# Tuning an antibody against proteasome assembly chaperone 4

The starting design is an antibody Fv whose heavy and light chains lie against a mostly helical face of proteasome assembly chaperone 4 from Eurotiomycetidae. All structures here are model-generated, and their binding effects are predicted rather than measured.

Target: MALLKPTELSFPLPKLSHVNLHIHLTCLATSTLIFLTTTSIGDSNVARPMGSFVYAMPDNSNEKSTICSTLYSSPTSIDYATRTARILARRMSIPVYVGCSADFSGMMVEEETEGLTKVVNTIMAEWEKQRQS

Starting design: VH: DVQLQESGPSLVKPSQTLSLTCSVTGDSVSAKGWSWIRKFPGNRLEYMGFVAFTGYKYYNPSLKSRISITRDTSKNQYYLDLNSVTTEDTATYYCANKNLDYWGQGTLVTVSA VL: DIVLTQSPATLSVTPGNSVSLSCRASQSAEVFLHWYQQKSHESPRLLIKYITERFSGIPSRFSGSGSGTDFTLSINSVETEDFGMYFCQQDFSFLYTFGGGTKLEIK

Folding the sequences together gives this model.
């Protein structure tokens, strides 16, 4: 059985260019696994936070179109992890796992929104590319 | 490059089934999700539904009892069936990828007695 | 359903001037707001994804902004090739919906 290798993607956050967002993407046959983290220039040894880990899947109910379950939770990342997981499960129409140690506390709403759109767009583009046969 | 081309009848009688084909080139129909959209006279766009690459299907609730979207991987095509049509189903029908990044040219279907 | 309301319905502009087109959602679409152009006898063409992200090959004079329920497409220095219909579209839910469109026409 061949191991699937994760795809690593990275970019500086819009408007906060000293902060880099890192994406680890693993495309499985019927699910997707994602890890998100941030690093800062000039920070040589950041504490190793546990982060958050969530699961989302498409749902046929009228309520939210996804079911989301929290496996691990951290106050600084759970909201971002949950939003990302629900978005991707909806767009990919498969179960998605999102681990997130990224910390966006202290960001303006506009900056956080731009970061989220960049993450979603980047993951979807790569996910679509990997599904070409 | 991925290309989509709609084909099917341009005229359908009321109460019949409208059946359209989307031919996909440049990608595998089984590897992606695919959508149908229609544009009514007067420029109103309506999303009809999709089939995901897994085979999961979503249909617009207003059409749910009448619509079927299916695929044939051997022909690299996917299909729209709309049952019991009326003159209100007269529209230009488009195929597209699931998230509507790229669209076919569209085909006008008129429903008339 | 998320209803998208576009304004104005028609916008007349002299080439070279700049314009803004409005799209308002009946409930939050978060970042799932996209803009399309459709010229006569053509298919819709994606301009902007996720509020602000220009699609491949789209000129830099097109830009998007907004958040949540209020969104704007801006065209700086309109060119003659830009005339046509513009639609906003949301896919926050599986029931994708479109705005009623704004017609951009020469003044």
């Amino acid at each position: 059985m061949a191991l699937l290798k994760p795809t690593e993607l990275s970019f500086p956050l819009p408007k906060l260019s000293h902060v880099n967002l890192h994406i680890h993407l693993t495309c499985l046959a019927t699910s997707t696994l994602i890890f998100l983290t941030t690093t800062s220039i000039g920070d040589s040894n950041v504490a190793r936070p546990m982060g958050s880990f969530v699961y989302a899947m498409p749902d046929n109910s009228n309520e939210k179109s996804t079911i989301c379950s929290t496996l691990y939770s951290s106050p600084t990342s759970i909201d971002y992890a949950t939003r990302t997981a629900r978005i991707l499960a909806r767009r990919m129409s498969i179960p998605v796992y999102v681990g997130c140690s990224a910390d966006f506390s202290g960001m303006m709403v506009e900056e956080e929104t731009e970061g989220l759109t960049k993450v979603v767009n980047t993951i979807m583009a790569e996910w679509e590319k990997q599904r070409q046969s | 490059d991925v290309q989509l081309q709609e084909s099917g009848p341009s005229l359908v009688k009321p109460s019949q089934t409208l059946s359209l084909t989307c031919s996909v080139t440049g990608d595998s129909v089984s590897a992606k999700g695919w959508s149908w959209i229609r544009k009514f006279p007067g420029n109103r766009l309506e999303y009809m539904g999709f089939v995901a690459f897994t085979g999961y299907k979503y249909y617009n609730p207003s059409l749910k009892s009448r619509i079927s979207i299916t695929r044939d991987t051997s022909k690299n095509q996917y299909y729209l069936d709309l049952n019991s049509v009326t003159t209100e189903d007269t529209a230009t029908y488009y195929c597209a990828n699931k998230n509507l990044d790229y669209w076919g040219q569209g085909t006008l279907v008129t429903v008339s007695a | 359903d998320i209803v998208l309301t576009q304004s104005p319905a028609t916008l007349s502009v002299t080439p070279g001037n700049s314009v803004s087109l409005s799209c308002r959602a009946s409930q939050s679409a978060e970042v799932f707001l996209h803009w399309y152009q459709q010229k006569s006898h053509e298919s819709p063409r994606l301009l902007i994804k996720y509020i602000t992200e220009r699609f491949s090959g789209i000129p830099s004079r097109f830009s998007g902004s907004g958040s949540g329920t209020d969104f704007t497409l801006s065209i700086n220095s309109v060119e003659t090739e830009d005339f046509g219909m513009y639609f906003c579209q949301q896919d926050f839910s599986f029931l994708y919906t479109f705005g009623g469109g704004t017609k951009l026409e020469i003044k």

Numbering runs sequentially along each chain, not by an antibody scheme. Residues marked heavy or light belong to the binder, and all others to the target.

The light chain sits over Ile87, Arg90 and Arg91 and the helical stretch from Thr117 to Asn121. The heavy chain also reaches Arg91, along with Asn60, Ile94, Trp127, Glu128 and Arg131. Each trial modifies the running best, initially this design, and is compared with it.

## Trial 1

Problem: Heavy Lys98 hydrogen-bonds to the backbone of Arg91, while light Glu53 grazes Thr117 and Asn121. What does heavy K98H/light E53N do?

Solution: The variant scores below the starting design and has no reliable pose. Histidine may lack the reach for the backbone bond, but either substitution could be responsible.

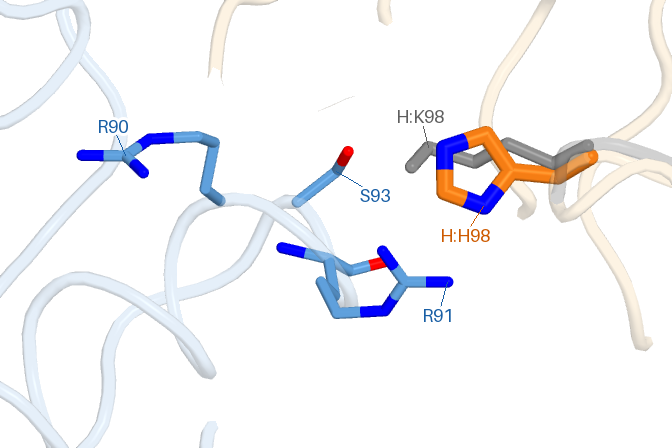
Heavy K98H, overlaid on the earlier pose near Arg90, Arg91 and Ser93, with the old side chain gray, the new one orange and target residues blue. Here and below, any dashes link polar atoms that lie close in one sampled model; only those that persist from model to model count as bonds in the text.

## Trial 2

Problem: Light Phe92 rests on Arg90 and bonds to it through its own backbone. With heavy Lys98's bond to Arg91 also at stake, how does heavy K98S/light F92Y fare?

Solution: It is predicted to bind far worse, and the model cannot place it confidently. Serine may be too short to replace the lysine, though this pair cannot establish that.

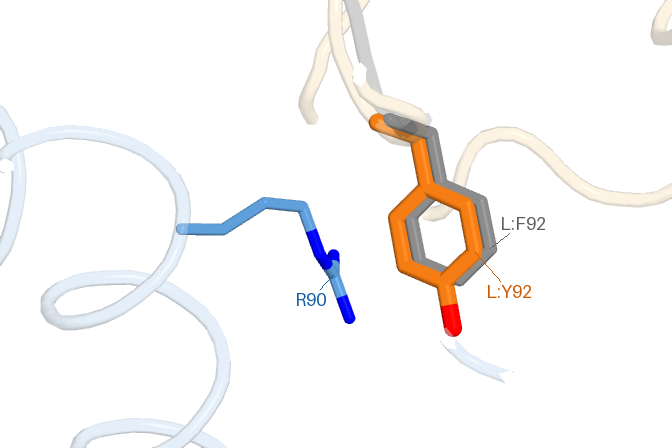
Light F92Y beside Arg90, overlaid on the earlier pose.

## Trial 3

Problem: Light Val31 touches Thr117. Light Tyr50 hydrogen-bonds to Arg91 and lies against it, Thr117, Val120 and Asn121. What follows from light V31S/Y50W?

Solution: The predicted effect is strongly negative, with no dependable pose. Tryptophan is bulkier and lacks tyrosine's hydroxyl, while serine gives up nonpolar surface; both could hurt.

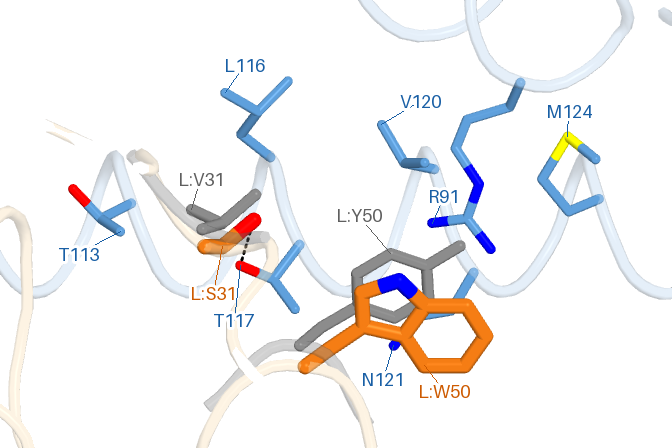
Light V31S/Y50W near Arg91, Thr117, Val120 and Asn121.

## Trial 4

Problem: Heavy Ala31 just brushes Arg131, and light Phe94 packs against Arg90. How does heavy A31F/light F94I compare?

Solution: By the model, it is less likely to bind, and its placement is uncertain. Isoleucine cannot offer arginine a flat aromatic face, and the added heavy-chain ring may not fit.

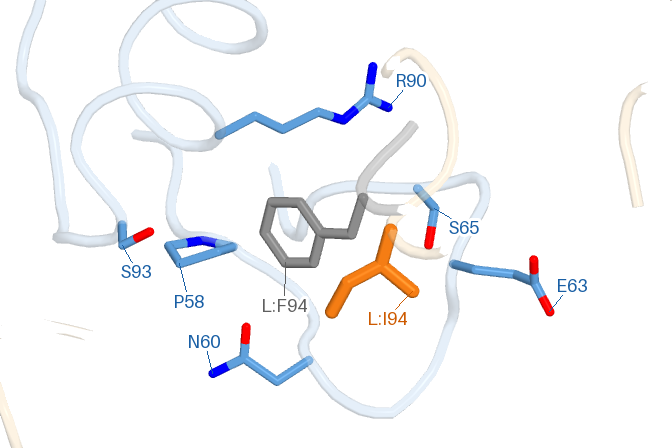
Light F94I near Pro58, Ser65 and Arg90.

## Trial 5

Problem: Heavy Phe53 nestles among Ile94, Trp127 and Arg131, and light Asp91 forms a salt bridge with Arg91. What is the effect of heavy F53Y/light D91H?

Solution: The pair is predicted to be highly deleterious and yields no trustworthy pose. Removing the arginine's charge partner is a plausible cause, as is pushing a hydroxyl into a largely nonpolar patch.

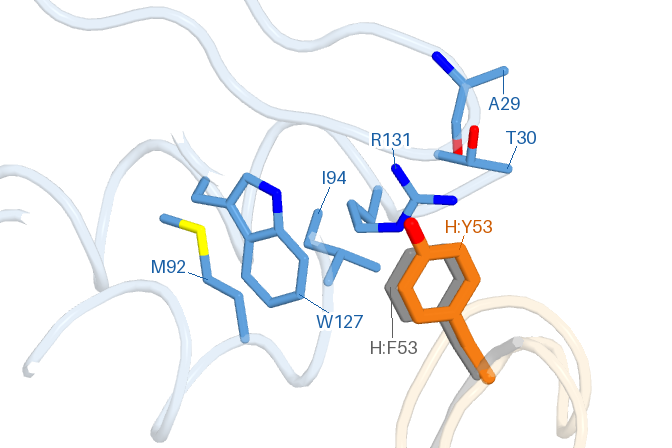
Heavy F53Y overlaid on the earlier pose, among Ile94, Trp127 and Arg131.

## Trial 6

Problem: Heavy Lys32 leans on Glu128, and light Phe92 has its packing and backbone bond at Arg90. What happens with heavy K32R/light F92Y?

Solution: This scores above the starting design and becomes the running best. Heavy Arg32 forms a salt bridge with Glu128 and packs against Gln132 and Arg131, despite the latter's like charge. Light Tyr92 keeps the backbone bond but not the packing. Elsewhere, heavy Asn99 gains a hydrogen bond to Arg91's backbone, and light Thr52 one to Thr117.

The salt bridge may help, but neither substitution is isolated. Since light F92Y also appears in trial 2, suspicion there shifts toward heavy K98S.

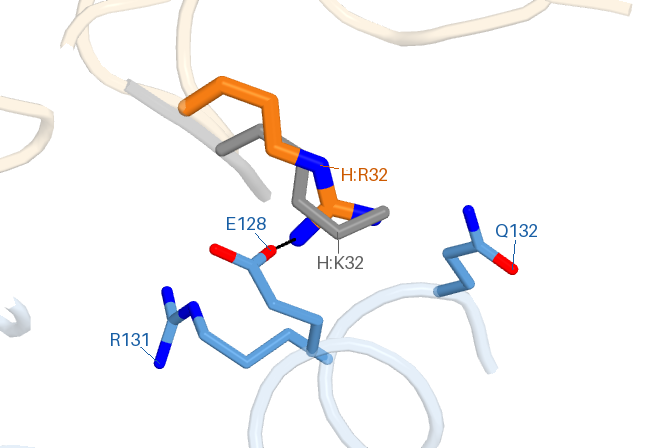
Heavy K32R with Glu128, Arg131 and Gln132.

## Trial 7

Problem: Heavy Lys98 now bonds to the backbone of Arg90, while light Glu30 has no consistent contact. Where does heavy K98Q/light E30D lead?

Solution: The predicted effect is positive, and both substitutions are carried forward. Heavy Gln98 hydrogen-bonds to Ser93, light Asp30 forms a salt bridge with Arg83, and contacts shift along the target's Pro58 to Ser65 stretch. Glutamine may preserve reach that histidine and serine lack while removing a positive charge near arginines. The shorter acid may simply be better positioned.

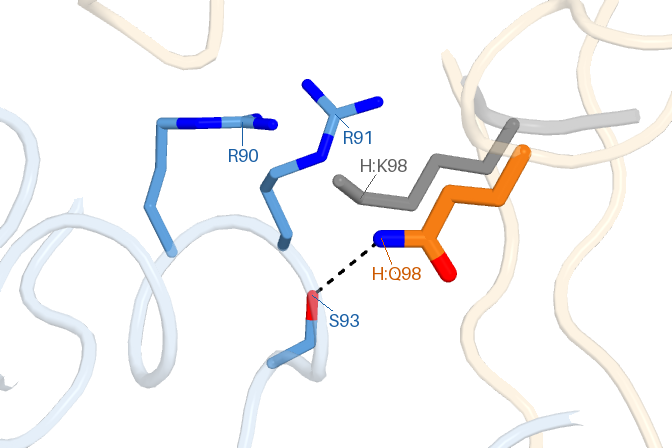
Heavy K98Q near Arg90, Arg91 and Ser93.

## Trial 8

Problem: Light Thr52 hydrogen-bonds to Thr117. What does light T52L do?

Solution: The variant is predicted to bind better and becomes the running best. Light Leu52 packs against Glu114 and Thr117, and light Ser93 picks up contact with Lys64. Covering more of the helix probably outweighs the lost hydrogen bond, for which water can compete.

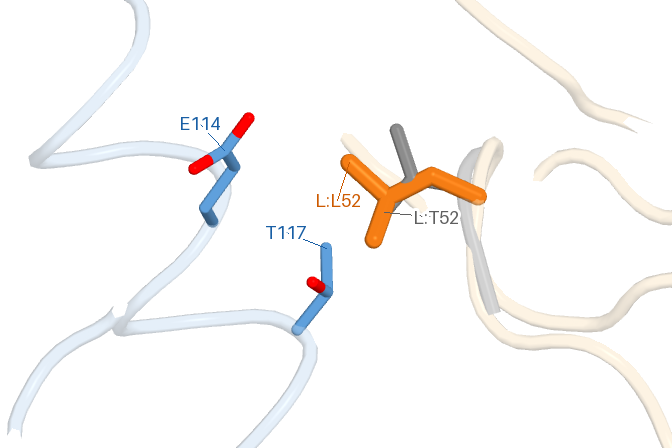
Light T52L beside Glu114 and Thr117.

## Trial 9

Problem: Heavy Ala31 now bonds to Arg131 through its backbone, and heavy Tyr58 rests on Asn60. How does heavy A31R/Y58F fare?

Solution: It scores below the running best. Heavy Arg31 keeps the backbone bond but adds nothing, and heavy Phe58 only skims Asn60. The weakened contact could explain this, as could a large, positive side chain beside Arg131.

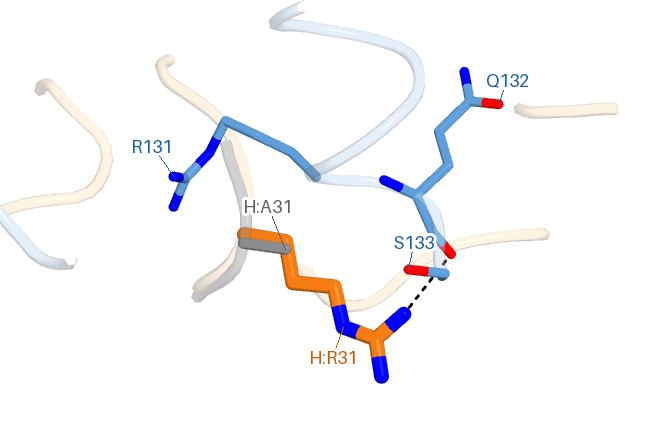
Heavy A31R near Arg131, Gln132 and Ser133.

## Trial 10

Problem: Light Asp91 pairs with Arg91 and makes a backbone bond to Arg90. Light Phe94 covers Pro58, Ser65 and Arg90, its backbone bonding to Ser65. What comes of light D91Y/F94H?

Solution: The design is much less likely to bind, by the model, and no clear pose emerges. As in trial 5, a large drop accompanies loss of the aspartate, suggesting that its charge matters. Losing the phenylalanine may contribute too.

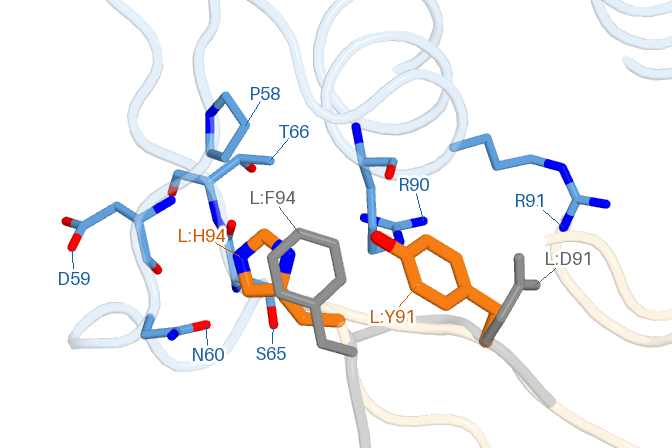
Light D91Y/F94H overlaid on the earlier pose, near Pro58, Ser65, Arg90 and Arg91.

## Trial 11

Problem: Light Tyr96 makes no lasting contact with the target. What does light Y96P change?

Solution: The substitution is predicted to be deleterious. Light Pro96 hardly reaches Arg90. Light Tyr92 loses its backbone bond to Arg90 and its contact with Lys64, although light Phe94 gains a backbone bond to Arg90. Proline probably reshapes the loop, disturbing neighbours that do touch the target.

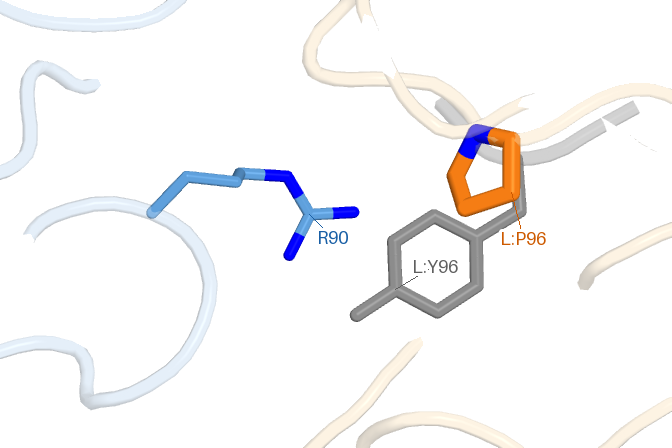
Light Y96P near Arg90.

## Trial 12

Problem: Heavy Asn99 packs on Arg91 and bonds to its backbone, while light Ser93 touches Lys64. What is the outcome of heavy N99Y/light S93D?

Solution: The pair scores far below the running best. Heavy Tyr99 keeps the Arg91 contacts and adds Met124, but light Asp93 merely grazes Arg90. Heavy Tyr56, heavy Tyr58 and light Val31 all lose packing, so the bulky ring may be displacing the binder.

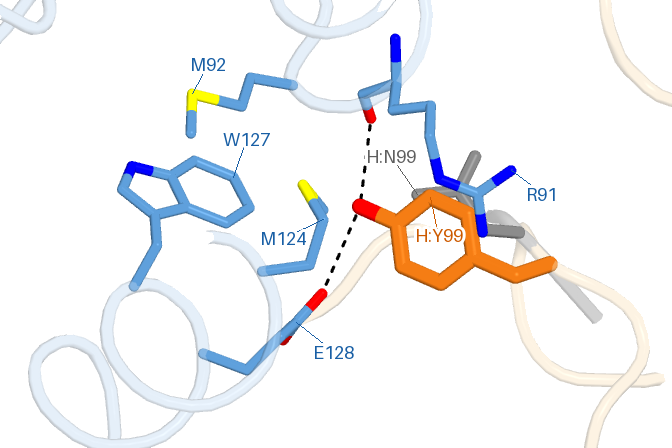
Heavy N99Y near Arg91, Met124 and Trp127.

## Trial 13

Problem: Heavy Arg32 holds Glu128 by a salt bridge and a bond to its backbone, and light Asp30 pairs with Arg83. How does heavy R32W/light D30Q compare?

Solution: Predicted binding is far worse, with no settled pose. Both substitutions remove a charge pairing, and tryptophan adds rigid bulk; their shares of the loss cannot be separated.

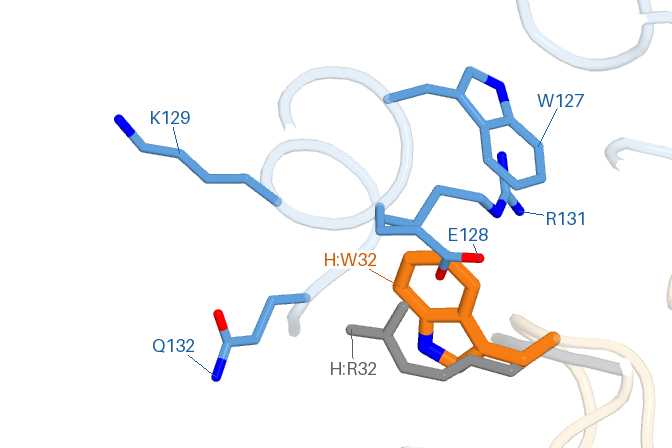
Heavy R32W overlaid on the earlier pose, near Glu128, Arg131 and Gln132.

## Trial 14

Problem: Light Phe32 packs against Ile87, and light Ser93 against Lys64. What does light F32V/S93D do?

Solution: The combination is predicted to be beneficial and becomes the running best. Light Val32 and light Asp93 keep the same partners, while heavy Tyr58 leaves Asn60, so the contacts do not explain the gain. An acid may suit these basic surroundings, though no salt bridge appears. Its acceptance here points to heavy N99Y as the likelier problem in trial 12.

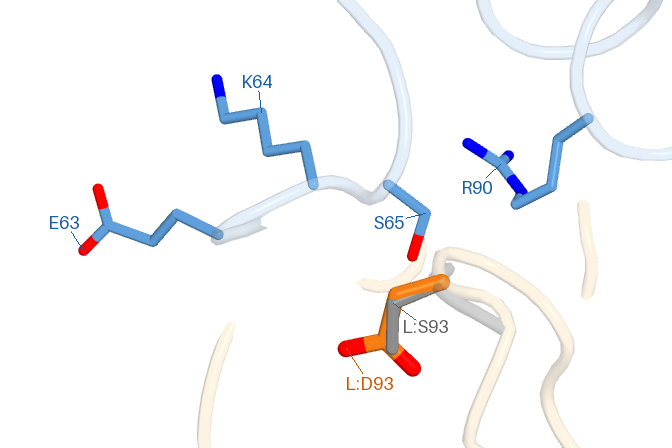
Light S93D near Glu63, Lys64, Ser65 and Arg90.

## Trial 15

Problem: Light Tyr50 still bonds to Arg91 and spans Thr117, Val120 and Asn121. What is the effect of light Y50Q?

Solution: The predicted effect is negative. Light Gln50 retains Thr117 and Val120, bonding to the former through its backbone, but loses Arg91 and Asn121. Light Val31 also slips off Thr117. Together with trial 3, this suggests that tyrosine's ring and hydroxyl are well matched to the gap between the helices.

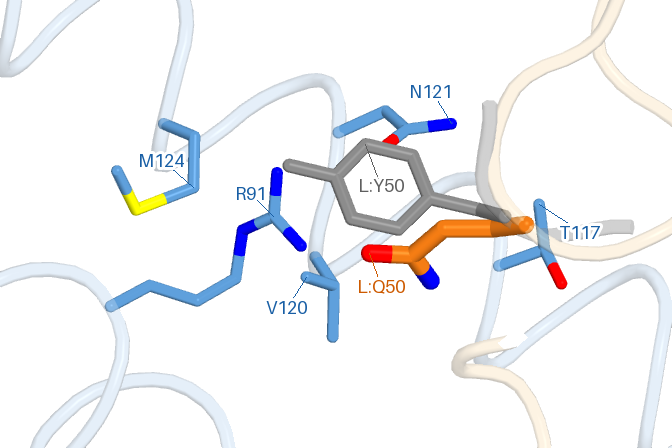
Light Y50Q among Arg91, Thr117, Val120 and Asn121.

## Trial 16

Problem: Light Ile51 brushes Thr113, and light Glu53 now packs on and hydrogen-bonds to Asn121. What follows from light I51H/E53T?

Solution: The pair is predicted to be about neutral and is not kept. Light His51 bonds to and packs on Thr117, but light Thr53 loses the Asn121 bond, and light Val31 and light Tyr50 stop packing on Thr117. Gains and losses seem to cancel.

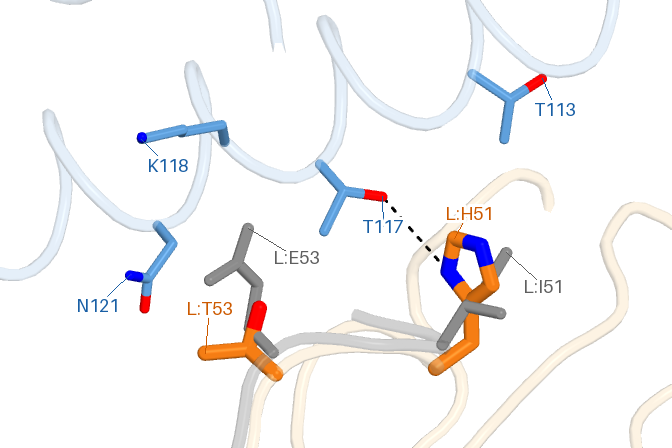
Light I51H/E53T near Thr113, Thr117 and Asn121.

## Trial 17

Problem: Heavy Arg32 bonds to Glu128, forms a salt bridge with it, and lies along Arg131 and Gln132. How does heavy R32N fare?

Solution: It scores about level with the running best, which stays. Heavy Asn32 has no steady contact, and heavy Asp101 comes near the like-charged Glu128. The contacts do not explain why this costs so little. The salt bridge appears dispensable here, which cautions against crediting it for trial 6 and points toward tryptophan's bulk or light D30Q in trial 13.

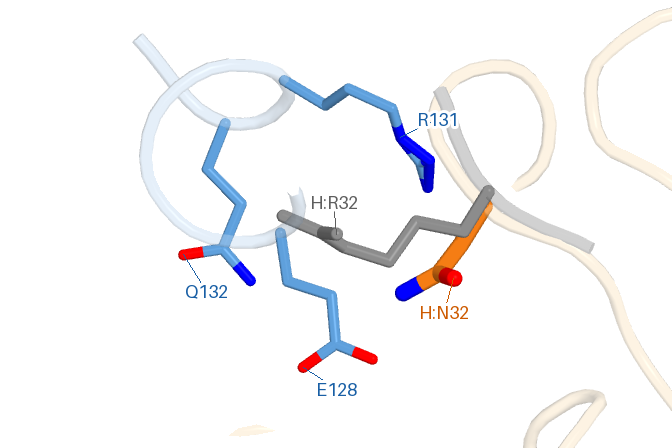
Heavy R32N with Glu128, Arg131 and Gln132.

## What the target wants

The overall best is the design from trial 14, carrying heavy K32R/K98Q and light E30D/F32V/T52L/F92Y/S93D. It is predicted to bind far better than the starting design, with a confidently modelled interface.

Final design: VH: DVQLQESGPSLVKPSQTLSLTCSVTGDSVSARGWSWIRKFPGNRLEYMGFVAFTGYKYYNPSLKSRISITRDTSKNQYYLDLNSVTTEDTATYYCANQNLDYWGQGTLVTVSA VL: DIVLTQSPATLSVTPGNSVSLSCRASQSADVVLHWYQQKSHESPRLLIKYILERFSGIPSRFSGSGSGTDFTLSINSVETEDFGMYFCQQDYDFLYTFGGGTKLEIK

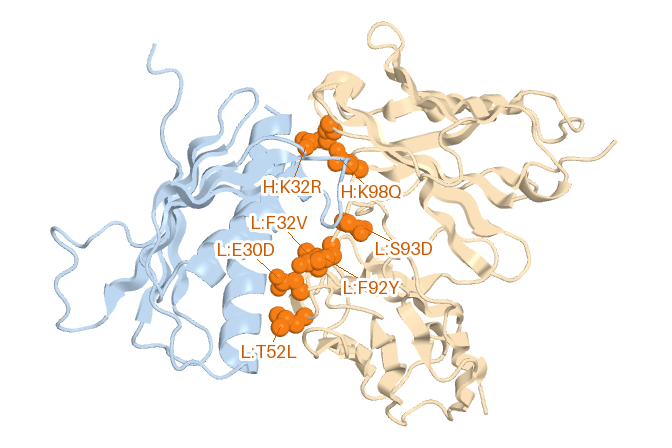
The final complex, with the target pale blue, the binder pale orange and side chains that differ from the start as orange spheres.

The predictions favor surrounding Arg91 with an acid at light 91, tyrosine at light 50 and a compact polar residue at heavy 99, with light His34 adding a hydrogen bond. They also favor aspartate at light 30 facing Arg83 and glutamine at heavy 98 reaching Ser93, although these were introduced together.

Nonpolar side chains appear to suit the remaining patches: leucine at light 52 over Glu114 and Thr117, valines at light 31 and 32 against Leu116 and Ile87 respectively, and phenylalanines at heavy 53 beside Trp127 and light 94 between Pro58 and Arg90. Of these, only the leucine was tested alone. Heavy 32 accepts arginine or asparagine.

The predictions disfavor replacing light Tyr50 or putting proline at light 96. On evidence from paired substitutions, they also argue against removing the acid at light 91, using serine or histidine at heavy 98, and adding large side chains at heavy 31, 32 or 99.